The target is a GIY-YIG domain-containing protein from bacteria, and the sequence shown may be only one domain of it. The fold is best known from DNA-cutting enzymes. The site studied here poses a mixed chemical problem. Lysines and arginines line its helices, greasy and aromatic side chains lie among them, and a few glutamates interrupt the positive charge. A binder must satisfy the charge without burying it unpaired, and must also find the hydrophobic footholds.

The binder is an antibody Fv with a heavy and a light chain. Structures and outcomes alike were computed, not measured: each effect was judged by comparing how a structure prediction model rated the interfaces. Whether any variant truly binds is unknown. Residues are numbered sequentially along each chain shown, not by an antibody scheme.

Target sequence: MHFAYMVRCSDNSLYSGYTKGNGPEKRIEMHNRGIGSKYTRARLPVKLVYFEKFQSKSEAMKREYAFKKLNKKQKEKLVKEFGME

Starting binder: VH: DVQLQESGPSLVKPSQTLSLTCSVTGDSDSILQLSWIRKFPGNRLEYMGYVELGGGLYYNPSLKSRISITRDTSKNQYYLDLNSVTTEDTATYYCANGFANYWGQGTLVTVSA VL: DIVLTQSPATLSVTPGNSVSLSCRASQSVLPLLHWYQQKSHESPRLLIKAGKKLESGIPSRFSGSGSGTDFTLSINSVETEDFGMYFCQQYMNQPPTFGGGTKLEIK

Here is the predicted structure of the unmutated complex.
């Protein structure tokens, strides 16, 4: 399965990404071990606050690209409506 | 605050296309994803699909050959088209925001000869 | 698709008494489950999001609990305005799916 996700970083910023697997949780663990991305490594710990599940990689990556076009207020609204945080 | 209102015909003949409009008023910029959901007689609810702000779409596989969801950002309107309807498509149709936190009032569509 | 099974189908209660409504999922939905109320001739109203988060403007007599596959909506001291249909909805997997509902009616 394929996931587009957002994590809450230690500086209160949101980082969006894509991952493949049974869930985004393994990718979040990699971020918190400092082996995820340069952005999140500087802003640990990170917490999963949003995700969407897709059957295809292309759909998940299109959604992640759409997240990167959102401003912070819009991303915060998605996170709030999702209710995981 | 944001408000959602469905509009369109209440009666559609079999084999025709059911076309509905969802009008968004108030804080329309707060709608990042607009969903269509229908409620059949007997209280069964079905999630039909969505369009998100950047134009991305999702359609329930049960409907994907028949459904089209579009939007007109200049009018703050979203559209549902359901092709080749049968009496089994008789339902109350709702629009809602992405995770269905806010729902419109609903509009009953009857499919009958 | 994830199947949500709500029980009981109908629940008769005298105002002032407390009730619990069950929603069981065919597989884990984490806490990603909403509870809705729908009264006759009205649209659904969100009560609880993400299993336990009370929506703004909803009375505190409503509460949600559970995770994974078993979820409960509790209403302490039912009021006459609470009668109607209650639905759960999962948003873990596409498509989002709904339970068949529980009708809360006056005894």
């Amino acid at each position: 399965m394929h996931f587009a996700y957002m994590v809450r970083c230690s500086d209160n910023s949101l980082y969006s990404g894509y991952t493949k697997g049974n869930g985004p949780e393994k990718r979040i663990e990699m971020h918190n071990r400092g082996i995820g991305s340069k952005y999140t490594r500087a802003r640990l710990p990170v917490k999963l606050v949003y995700f969407e599940k897709f059957q295809s990689k292309s759909e998940a990556m299109k959604r992640e690209y759409a997240f990167k076009k959102l401003n912070k207020k819009q991303k915060e609204k998605l996170v709030k409506e999702f209710g995981m945080e | 605050d944001v408000q959602l209102q469905e509009s369109g015909p209440s009666l559609v003949k079999p084999s025709q296309t059911l076309s509905l409009t969802c009008s968004v008023t108030g804080d329309s910029d707060s709608i990042l994803q607009l969903s269509w959901i229908r409620k059949f007689p007997g209280n069964r609810l079905e999630y039909m699909g969505y369009v998100e702000l950047g134009g991305g779409l999702y359609y329930n596989p049960s409907l994907k050959s028949r459904i089209s969801i579009t939007r007109d950002t200049s009018k703050n309107q979203y559209y549902l088209d359901l092709n080749s309807v049968t009496t089994e498509d008789t339902a109350t149709y709702y629009c809602a925001n992405g995770f269905a936190n806010y729902w419109g009032q609903g509009t009953l569509v009857t499919v009958s000869a | 698709d994830i199947v949500l099974t709500q029980s009981p189908a109908t629940l008769s209660v005298t105002p002032g008494n407390s009730v619990s409504l069950s929603c069981r999922a065919s597989q884990s939905v984490l806490p990603l489950l909403h509870w809705y109320q729908q009264k006759s001739h009205e649209s659904p109203r969100l009560l609880i999001k993400a299993g336990k988060k009370l929506e703004s403007g909803i009375p505190s007599r409503f509460s949600g609990s559970g995770s994974g596959t078993d979820f409960t909506l509790s209403i302490n001291s039912v009021e006459t305005e609470d009668f109607g249909m209650y639905f759960c909805q999962q948003y873990m997997n596409q498509p989002p799916t709904f339970g068949g509902g529980t009708k809360l009616e006056i005894k």

The starting design was the first baseline. In its model, heavy Leu32 lay against target Gln74, Lys77 and Leu78, heavy Glu52 formed a salt bridge with target Arg63, and heavy Phe99 covered target Tyr50, Glu81 and Phe82. Light Leu30, Leu32 and Met92 met target Phe51.

## Variant 1: heavy Asn101, light Asn93

The mutations were aspartate in place of heavy Asn101 and glutamine in place of light Asn93, in the third loops of their chains. Heavy Asn101 had packed against target Glu81, and light Asn93 had hydrogen-bonded to target Lys53.

Consequence of the paired mutations: predicted weakened binding, so the baseline stood. Asp101 still touched Glu81, while Gln93 kept its hydrogen bond and added contact with target Met1. A likely reason is that Asp101 brought a second negative charge close to Glu81.

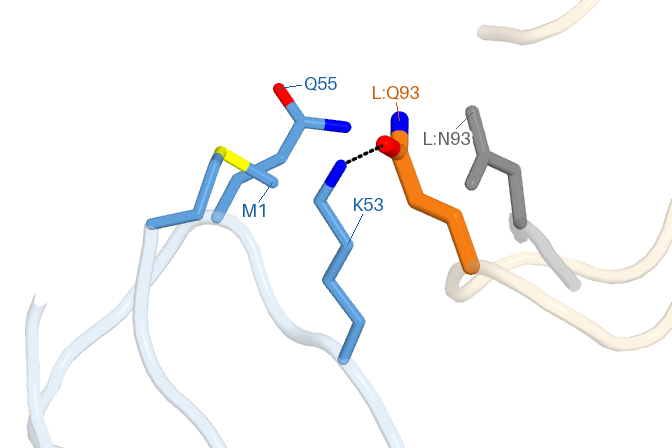
Glutamine (orange) in place of light Asn93 (gray), near target Met1, Lys53 and Gln55 (blue). Only one of the repeated predictions is pictured each time, with dashes for its possible hydrogen bonds; some don't hold up in repeat predictions, and the text doesn't count them.

## Variant 2: heavy Gly54 and Gly56

Valine in place of Gly54 and tyrosine in place of Gly56 altered the second heavy loop. Neither glycine had held a steady contact with the target.

Binding by the double variant was predicted to surpass that of the baseline by a large margin, and it became the new baseline. Val54 now packed on target Lys69 and Leu70, and Tyr56 lay across target Lys62, Arg63 and Ala66. Probably the two side chains filled space that the glycines had left empty, though their shares cannot be separated.

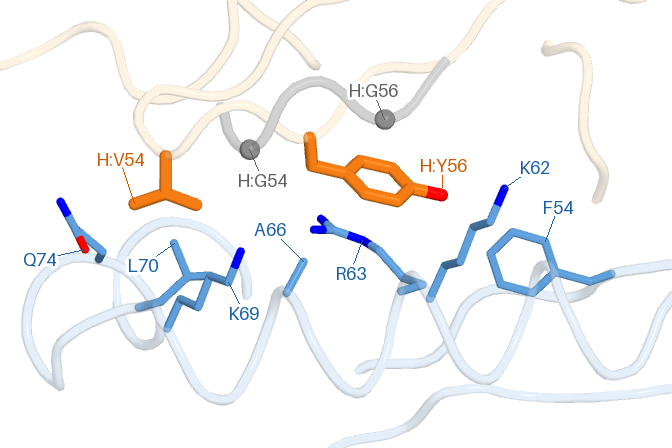
Tyrosine in place of heavy Gly56 and valine in place of heavy Gly54, with target Lys62, Arg63, Ala66, Lys69 and Leu70.

## Variant 3: heavy Asn101, light Asn93

The first pair returned in the new background: aspartate in place of heavy Asn101 and glutamine in place of light Asn93. Both asparagines now made only slight contact, with target Glu81 and Lys53 respectively.

Relative to the baseline, the pair was predicted to bind worse, and it was not carried forward. Asp101 had no steady contact. Gln93 hydrogen-bonded to Lys53 and packed on it, while light Ala50 lost its contact with target Gly83. These modest changes do not clearly explain the decline.

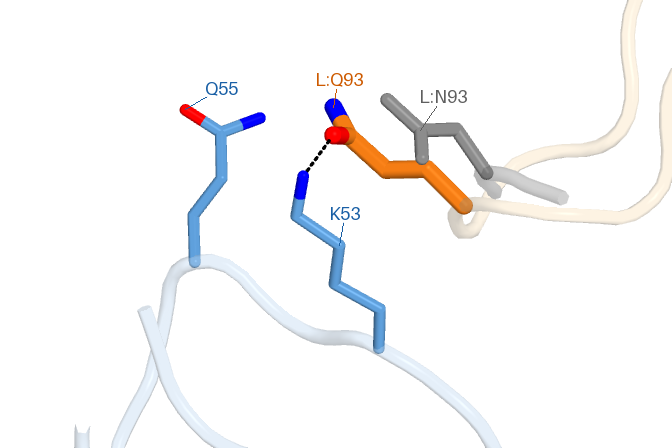
Glutamine in place of light Asn93, beside target Lys53 and Gln55.

## Variant 4: heavy Leu32, Gln33 and Asn101, light Leu32

Four mutations came together: valine in place of heavy Leu32, arginine in place of heavy Gln33, leucine in place of heavy Asn101, and phenylalanine in place of light Leu32. Heavy Leu32 packed on target Gln74, Lys77 and Leu78. Gln33, its neighbor in the first heavy loop, only grazed Arg63 and Leu78. Light Leu32 covered target Phe51 and Phe82.

Regarding the target, the variant was predicted to be about as good a binder as the baseline, which was retained. Val32 lost Gln74, Arg33 formed a salt bridge with target Glu52 but sat near Arg63, Leu101 packed on Glu81, and light Phe32 also reached Met84. Gains and losses may have offset one another.

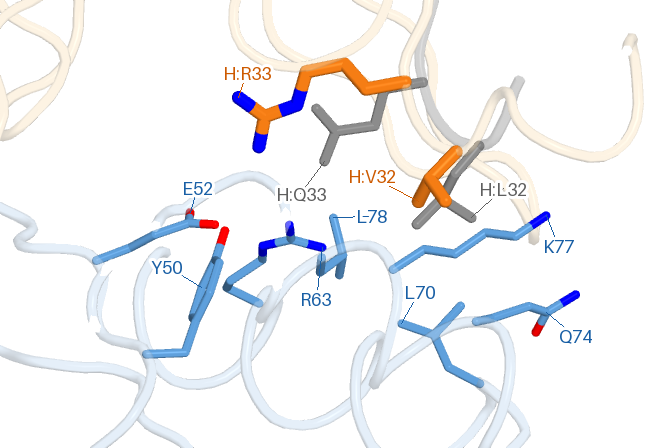
Valine in place of heavy Leu32 and arginine in place of heavy Gln33, among target Glu52, Arg63, Gln74, Lys77 and Leu78.

## Variant 5: heavy Gln33, light Pro31 and Asn93

Arginine again took the place of heavy Gln33, with lysine in place of light Pro31 and glutamine in place of light Asn93. Gln33 and Asn93 had made slight contacts, and Pro31, in the first light loop, none.

Consequence of the triple mutation: predicted weakened binding, and the baseline stayed. Arg33 regained its salt bridge with target Glu52, still close to Arg63. Gln93 hydrogen-bonded to Lys53, and Lys31 touched nothing steadily. The contacts leave the loss unexplained.

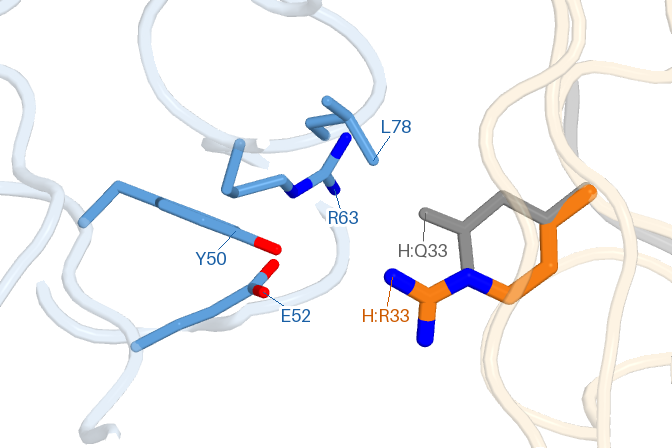
Arginine in place of heavy Gln33, near target Tyr50, Glu52, Arg63 and Leu78.

## Variant 6: heavy Leu32, light Glu55 and Asn93

Proline in place of heavy Leu32 was combined with methionine in place of light Glu55 and glutamine in place of light Asn93. Leu32 rested on target Gln74, Lys77 and Leu78. Glu55, in the second light loop, had no steady contact, and Asn93 met Lys53 only lightly.

Binding by this variant was predicted to trail that of the baseline by a wide margin, so nothing was kept. Pro32 held Lys77 and Leu78 but not Gln74, and the backbone hydrogen bond from heavy Ser30 to Lys77 disappeared. Met55 stayed out of contact, while Gln93 engaged Lys53. So large a drop is not accounted for by these contacts.

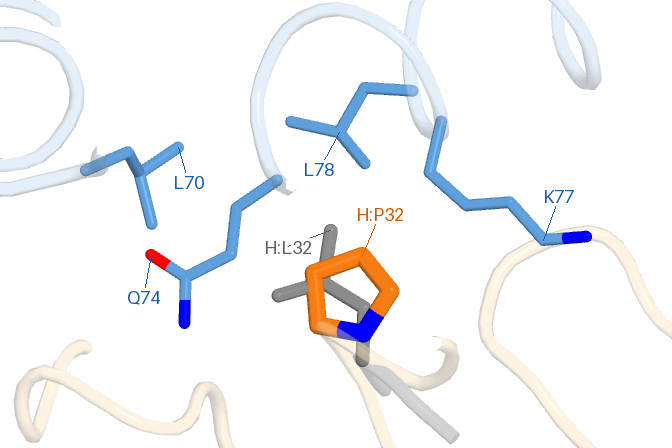
Proline in place of heavy Leu32, facing target Leu70, Gln74, Lys77 and Leu78.

## Variant 7: heavy Leu32, Tyr56 and Asn101, light Asn93

Isoleucine in place of heavy Leu32, glycine in place of heavy Tyr56, leucine in place of heavy Asn101 and serine in place of light Asn93 were tried together. Tyr56 had covered target Lys62, Arg63 and Ala66, and Leu32 had covered Gln74, Lys77 and Leu78. The two asparagines made only slight contacts.

Relative to the baseline, the combination was predicted to bind worse, and the baseline was unchanged. Ile32 preserved all three of its contacts, Leu101 packed on Glu81, and Ser93 packed on Lys53. Gly56 barely reached the target, and losing the tyrosine's broad surface may have contributed.

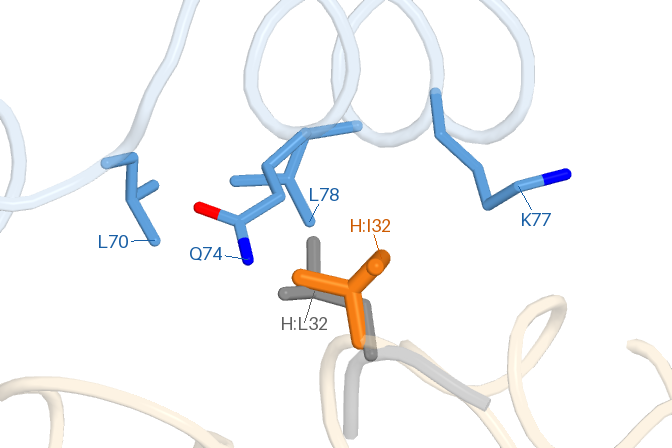
Isoleucine in place of heavy Leu32, against target Leu70, Gln74, Lys77 and Leu78.

## Variant 8: heavy Ser30, Leu32 and Tyr56

Tryptophan in place of Ser30, methionine in place of Leu32 and proline in place of Tyr56 all fell in the heavy chain. Ser30 had offered a backbone hydrogen bond to target Lys77, Leu32 had packed on Gln74, Lys77 and Leu78, and Tyr56 had covered Lys62, Arg63 and Ala66.

Regarding the target, the variant was predicted to be a worse binder than the baseline, which remained in place. Trp30 packed on Lys73 and Lys77, and Met32 on Leu70, Gln74 and Leu78. Pro56 turned to Phe54 and Glu59, and the lost aromatic cover over the basic residues may have mattered.

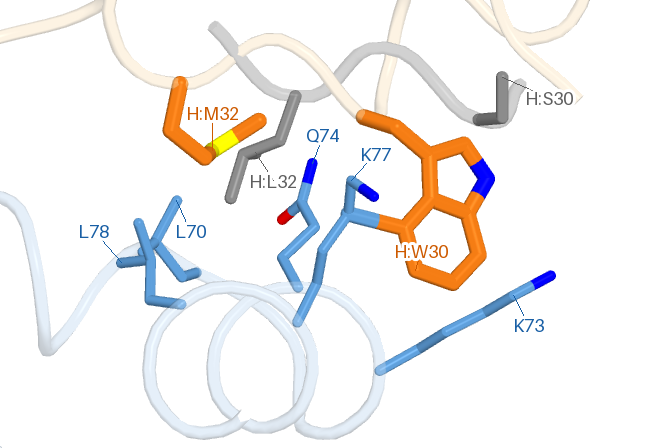
Methionine in place of heavy Leu32 and tryptophan in place of heavy Ser30, near target Lys73, Gln74, Lys77 and Leu78.

## Variant 9: heavy Leu32, Gln33 and Leu53, light Pro96

Proline in place of heavy Leu32 and arginine in place of heavy Gln33 were joined by valine in place of heavy Leu53 and phenylalanine in place of light Pro96. Leu32 packed on target Gln74, Lys77 and Leu78. Gln33 and Leu53 made slight contacts, and Pro96 none.

Consequence of the four mutations: predicted strengthened binding, and all four entered the new baseline. Pro32 kept its three contacts. Arg33 hydrogen-bonded to Tyr50 and paired with Glu52, despite nearby Arg63. Val53 still only grazed the target, and Phe96 did not touch it. Unmutated heavy Asp27 now formed a salt bridge with Lys73, and Asp29 reached Lys73 and Gln74. The added charge pairing probably helped, but no single mutation can be credited.

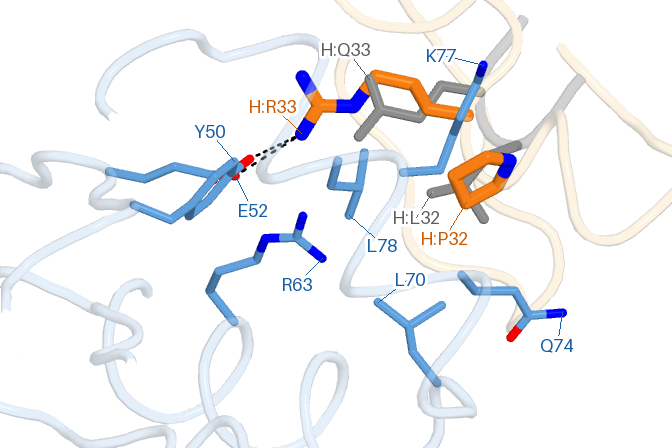
Proline in place of heavy Leu32 and arginine in place of heavy Gln33, with target Tyr50, Glu52, Arg63, Gln74, Lys77 and Leu78.

## Variant 10: heavy Asp29 and Tyr50, light Leu32 and His34

Asparagine in place of heavy Asp29, arginine in place of heavy Tyr50, phenylalanine in place of light Leu32 and asparagine in place of light His34 were combined. Asp29 had hydrogen-bonded to target Asn71 and Gln74 and packed on Lys73. Tyr50 grazed Glu52, light Leu32 covered Phe51 and Phe82, and His34 grazed Glu81.

Binding by this variant was predicted to fall far behind that of the baseline, which stood. Asn29 and Asn34 had no steady contact, though Phe32 kept both aromatics and added Met84. Arg50 lay close to Arg63, so repulsion between like charges may have contributed.

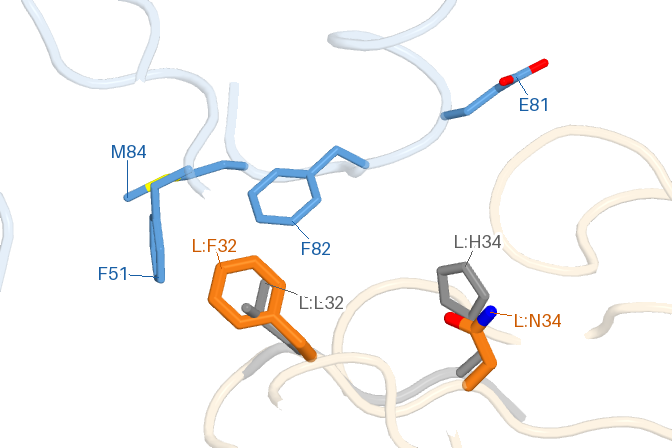
Phenylalanine in place of light Leu32 and asparagine in place of light His34, near target Phe51, Glu81, Phe82 and Met84.

## Variant 11: heavy Val53 and Phe99, light Tyr91

The mutations were isoleucine in place of heavy Val53, histidine in place of heavy Phe99 and isoleucine in place of light Tyr91. Val53 made slight contacts. Phe99 packed on target Tyr50, Glu81 and Phe82, while Tyr91 packed on Phe82 and hydrogen-bonded to its backbone.

Relative to the baseline, the triple variant was predicted to bind worse, and it was set aside. Ile53 packed on Gln74. His99 kept Tyr50, with a hydrogen bond, and Phe82, but lost Glu81. Ile91 still packed on Phe82, yet its hydrocarbon side chain could not replace the tyrosine's hydrogen bond, a plausible part of the loss.

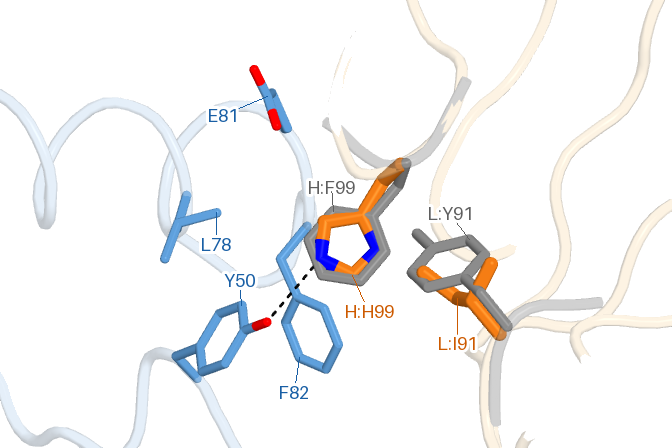
Histidine in place of heavy Phe99 and isoleucine in place of light Tyr91, around target Tyr50, Leu78, Glu81 and Phe82.

## Variant 12: heavy Ser30, Ala100 and Asn101

Glutamate in place of Ser30, leucine in place of Ala100 and aspartate in place of Asn101 were made in the heavy chain. Ser30 barely met target Lys77 and Glu81, Ala100 had no steady contact, and Asn101 packed on Glu81.

Regarding the target, the variant was predicted to be a better binder than the baseline, and it took over that role. Glu30 formed salt bridges with Lys73 and Lys77, the likeliest source of the gain. Leu100 made no steady contact, and Asp101 sat near like-charged Glu81, evidently a tolerable cost in this combination.

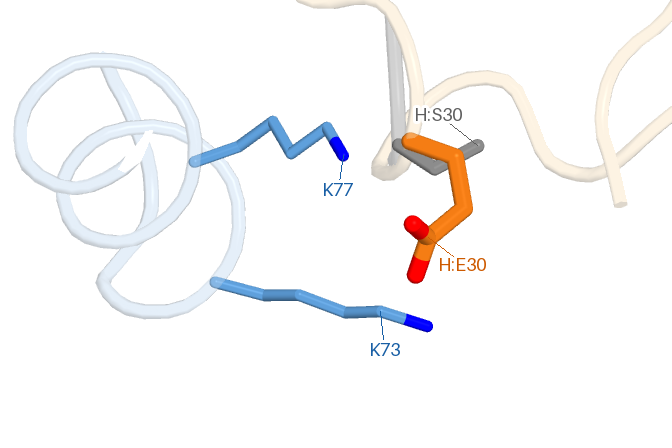
Glutamate in place of heavy Ser30, reaching target Lys73 and Lys77.

## Variant 13: heavy Glu30, Val54, Tyr56 and Asp101

Four heavy-chain mutations restored earlier residues: serine in place of Glu30, glycine in place of Val54, glycine in place of Tyr56 and asparagine in place of Asp101. They removed, in turn, the salt bridges to target Lys73 and Lys77, the packing on Lys69 and Leu70, the cover over Lys62, Arg63 and Ala66, and a negative charge near Glu81.

Consequence of the four mutations: binding predicted to be greatly weakened, so the baseline held. Ser30 only grazed Lys77, and both glycines lacked steady contact, although Asn101 regained contact with Glu81. The joint loss of charge pairing and packing probably explains much of the drop.

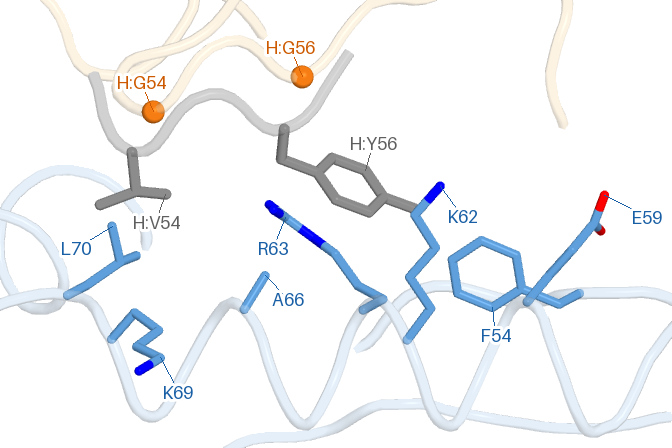
Glycines in place of heavy Tyr56 and Val54, opposite target Lys62, Arg63, Ala66, Lys69 and Leu70.

## Variant 14: heavy Pro32, Tyr56 and Asp101

Isoleucine in place of Pro32, glycine in place of Tyr56 and leucine in place of Asp101 were tested in the heavy chain. Pro32 packed on target Gln74, Lys77 and Leu78, Tyr56 covered Lys62, Arg63 and Ala66, and Asp101 lay near Glu81.

Binding by this variant was predicted to trail that of the baseline, which was kept. Ile32 made the same contacts as proline, and Leu101 packed on Glu81. Gly56 made no steady contact, and the missing aromatic surface is a reasonable partial explanation.

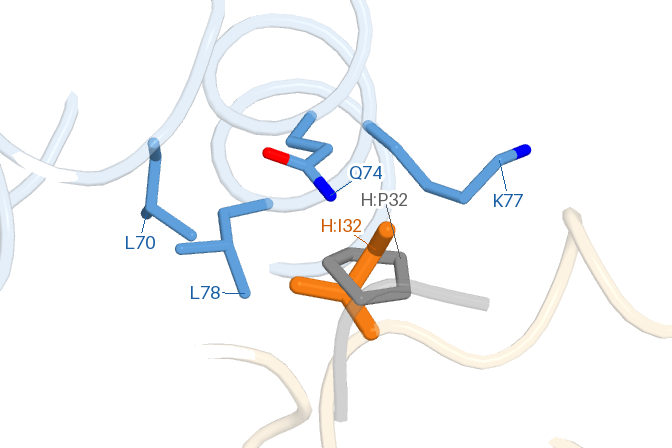
Isoleucine in place of heavy Pro32, beside target Leu70, Gln74, Lys77 and Leu78.

## Variant 15: heavy Glu52, Tyr56 and Phe99

Aspartate in place of Glu52, histidine in place of Tyr56 and threonine in place of Phe99 changed three heavy-chain contact residues. Glu52 paired with target Arg63, Tyr56 covered Lys62, Arg63 and Ala66, and Phe99 packed on Tyr50, Glu81 and Phe82.

Relative to the baseline, the variant was predicted to bind far worse, and it was not adopted. Asp52 kept the salt bridge and His56 kept all three contacts. Thr99 held only Glu81, so losing the aromatic ring against Tyr50 and Phe82 may be a main cause.

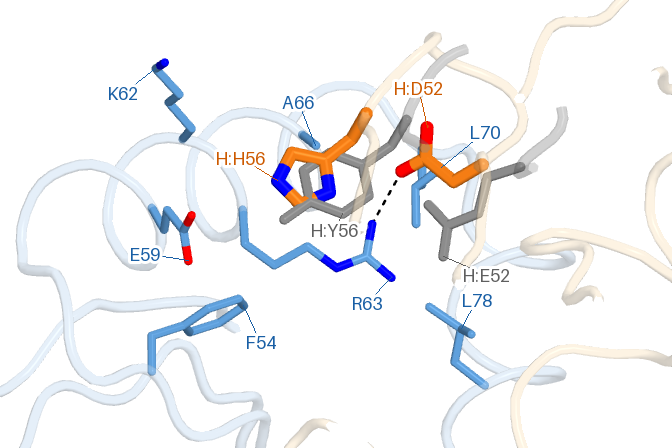
Histidine in place of heavy Tyr56 and aspartate in place of heavy Glu52, near target Lys62, Arg63 and Ala66.

## Variant 16: heavy Asp29, Glu30 and Tyr56, light Asn93

Isoleucine in place of heavy Asp29, serine in place of heavy Glu30, glycine in place of heavy Tyr56 and serine in place of light Asn93 were combined. Asp29 touched target Asn71, Lys73 and Gln74, Glu30 paired with Lys73 and Lys77, and Tyr56 covered Lys62, Arg63 and Ala66. Asn93 grazed Lys53.

Regarding the target, the variant was predicted to be a far worse binder than the baseline, which stayed. Ile29 and Gly56 had no steady contact, Ser30 only grazed Lys77, and Ser93 packed on Lys53. The salt bridge from Asp27 to Lys73 also vanished. Removing two acids beside the lysines probably contributed.

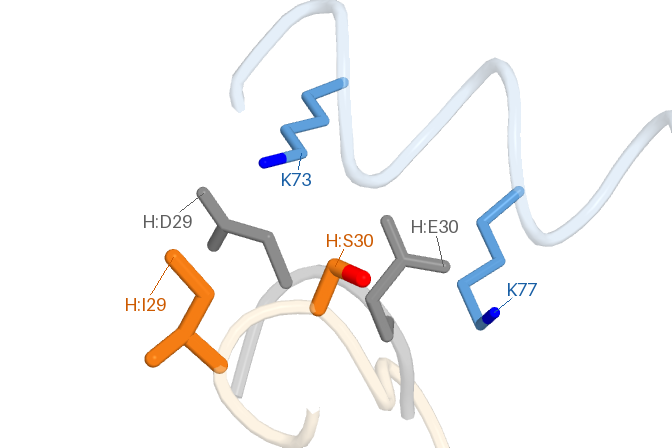
Isoleucine in place of heavy Asp29 and serine in place of heavy Glu30, near target Lys73 and Lys77, with the old binder laid onto the new pose.

## Variant 17: heavy Tyr56 and Asp101

Phenylalanine in place of Tyr56 and histidine in place of Asp101 were the mutations, both in the heavy chain. Tyr56 covered target Lys62, Arg63 and Ala66, and Asp101 sat near Glu81.

Consequence of the pair: predicted preserved binding, with no clear gain, so the baseline was not replaced. Phe56 retained all three contacts, suggesting that the ring matters more than the hydroxyl. His101 packed on Glu81 and hydrogen-bonded to its backbone.

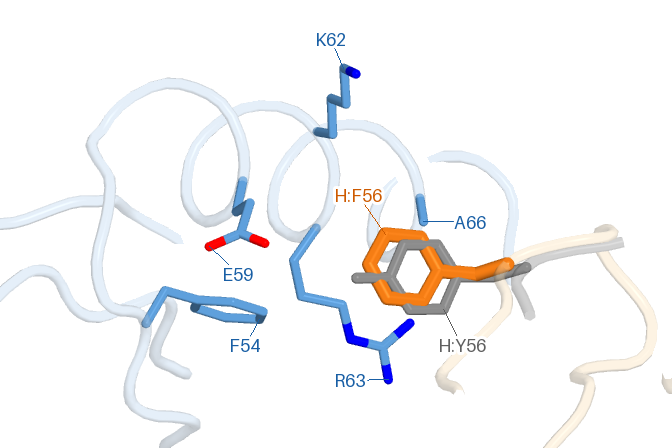
Phenylalanine in place of heavy Tyr56, over target Lys62, Arg63 and Ala66.

## The final design and what the target wants

The best design overall was variant 12, predicted to bind far better than the starting binder.

Final binder: VH: DVQLQESGPSLVKPSQTLSLTCSVTGDSDEIPRLSWIRKFPGNRLEYMGYVEVVGYLYYNPSLKSRISITRDTSKNQYYLDLNSVTTEDTATYYCANGFLDYWGQGTLVTVSA VL: DIVLTQSPATLSVTPGNSVSLSCRASQSVLPLLHWYQQKSHESPRLLIKAGKKLESGIPSRFSGSGSGTDFTLSINSVETEDFGMYFCQQYMNQPFTFGGGTKLEIK

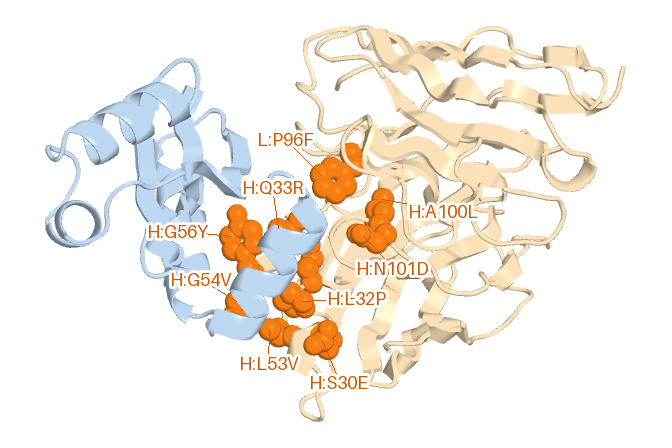
The whole final complex, with the target in pale blue, the binder in pale orange, and the side chains that differ from the start as orange spheres.

The predictions favor a heavy chain that answers the target's basic helices with acids. Asp27, Asp29 and Glu30 met Lys73, with Glu30 also reaching Lys77, and Glu52 paired with Arg63. Variants that removed Asp29 or Glu30 were predicted to fare far worse, though always with other mutations present.

Heavy position 56 favors a flat aromatic residue over Lys62, Arg63 and Ala66. Tyrosine and phenylalanine served about equally in the predictions, whereas every set with glycine or proline there lost ground. Valine at 54 suits the neighboring Lys69 and Leu70, and an aromatic at 99 suits Tyr50 and Phe82, with phenylalanine favored over histidine or threonine in the sets tried. Arginine at 33 can pair with Glu52, but its benefit depended on its companions, as did that of proline at 32. Position 101 was more forgiving.

In the light chain, Leu32 and Tyr91 supply contacts to Phe51 and Phe82. Asn93 is best left alone on this evidence: every set that changed it was predicted to be worse, although it was never changed by itself.

What to avoid, on these predictions, is an unpaired positive charge near Arg63, the loss of acids facing Lys73 and Lys77, and glycine where a side chain could cover the helix.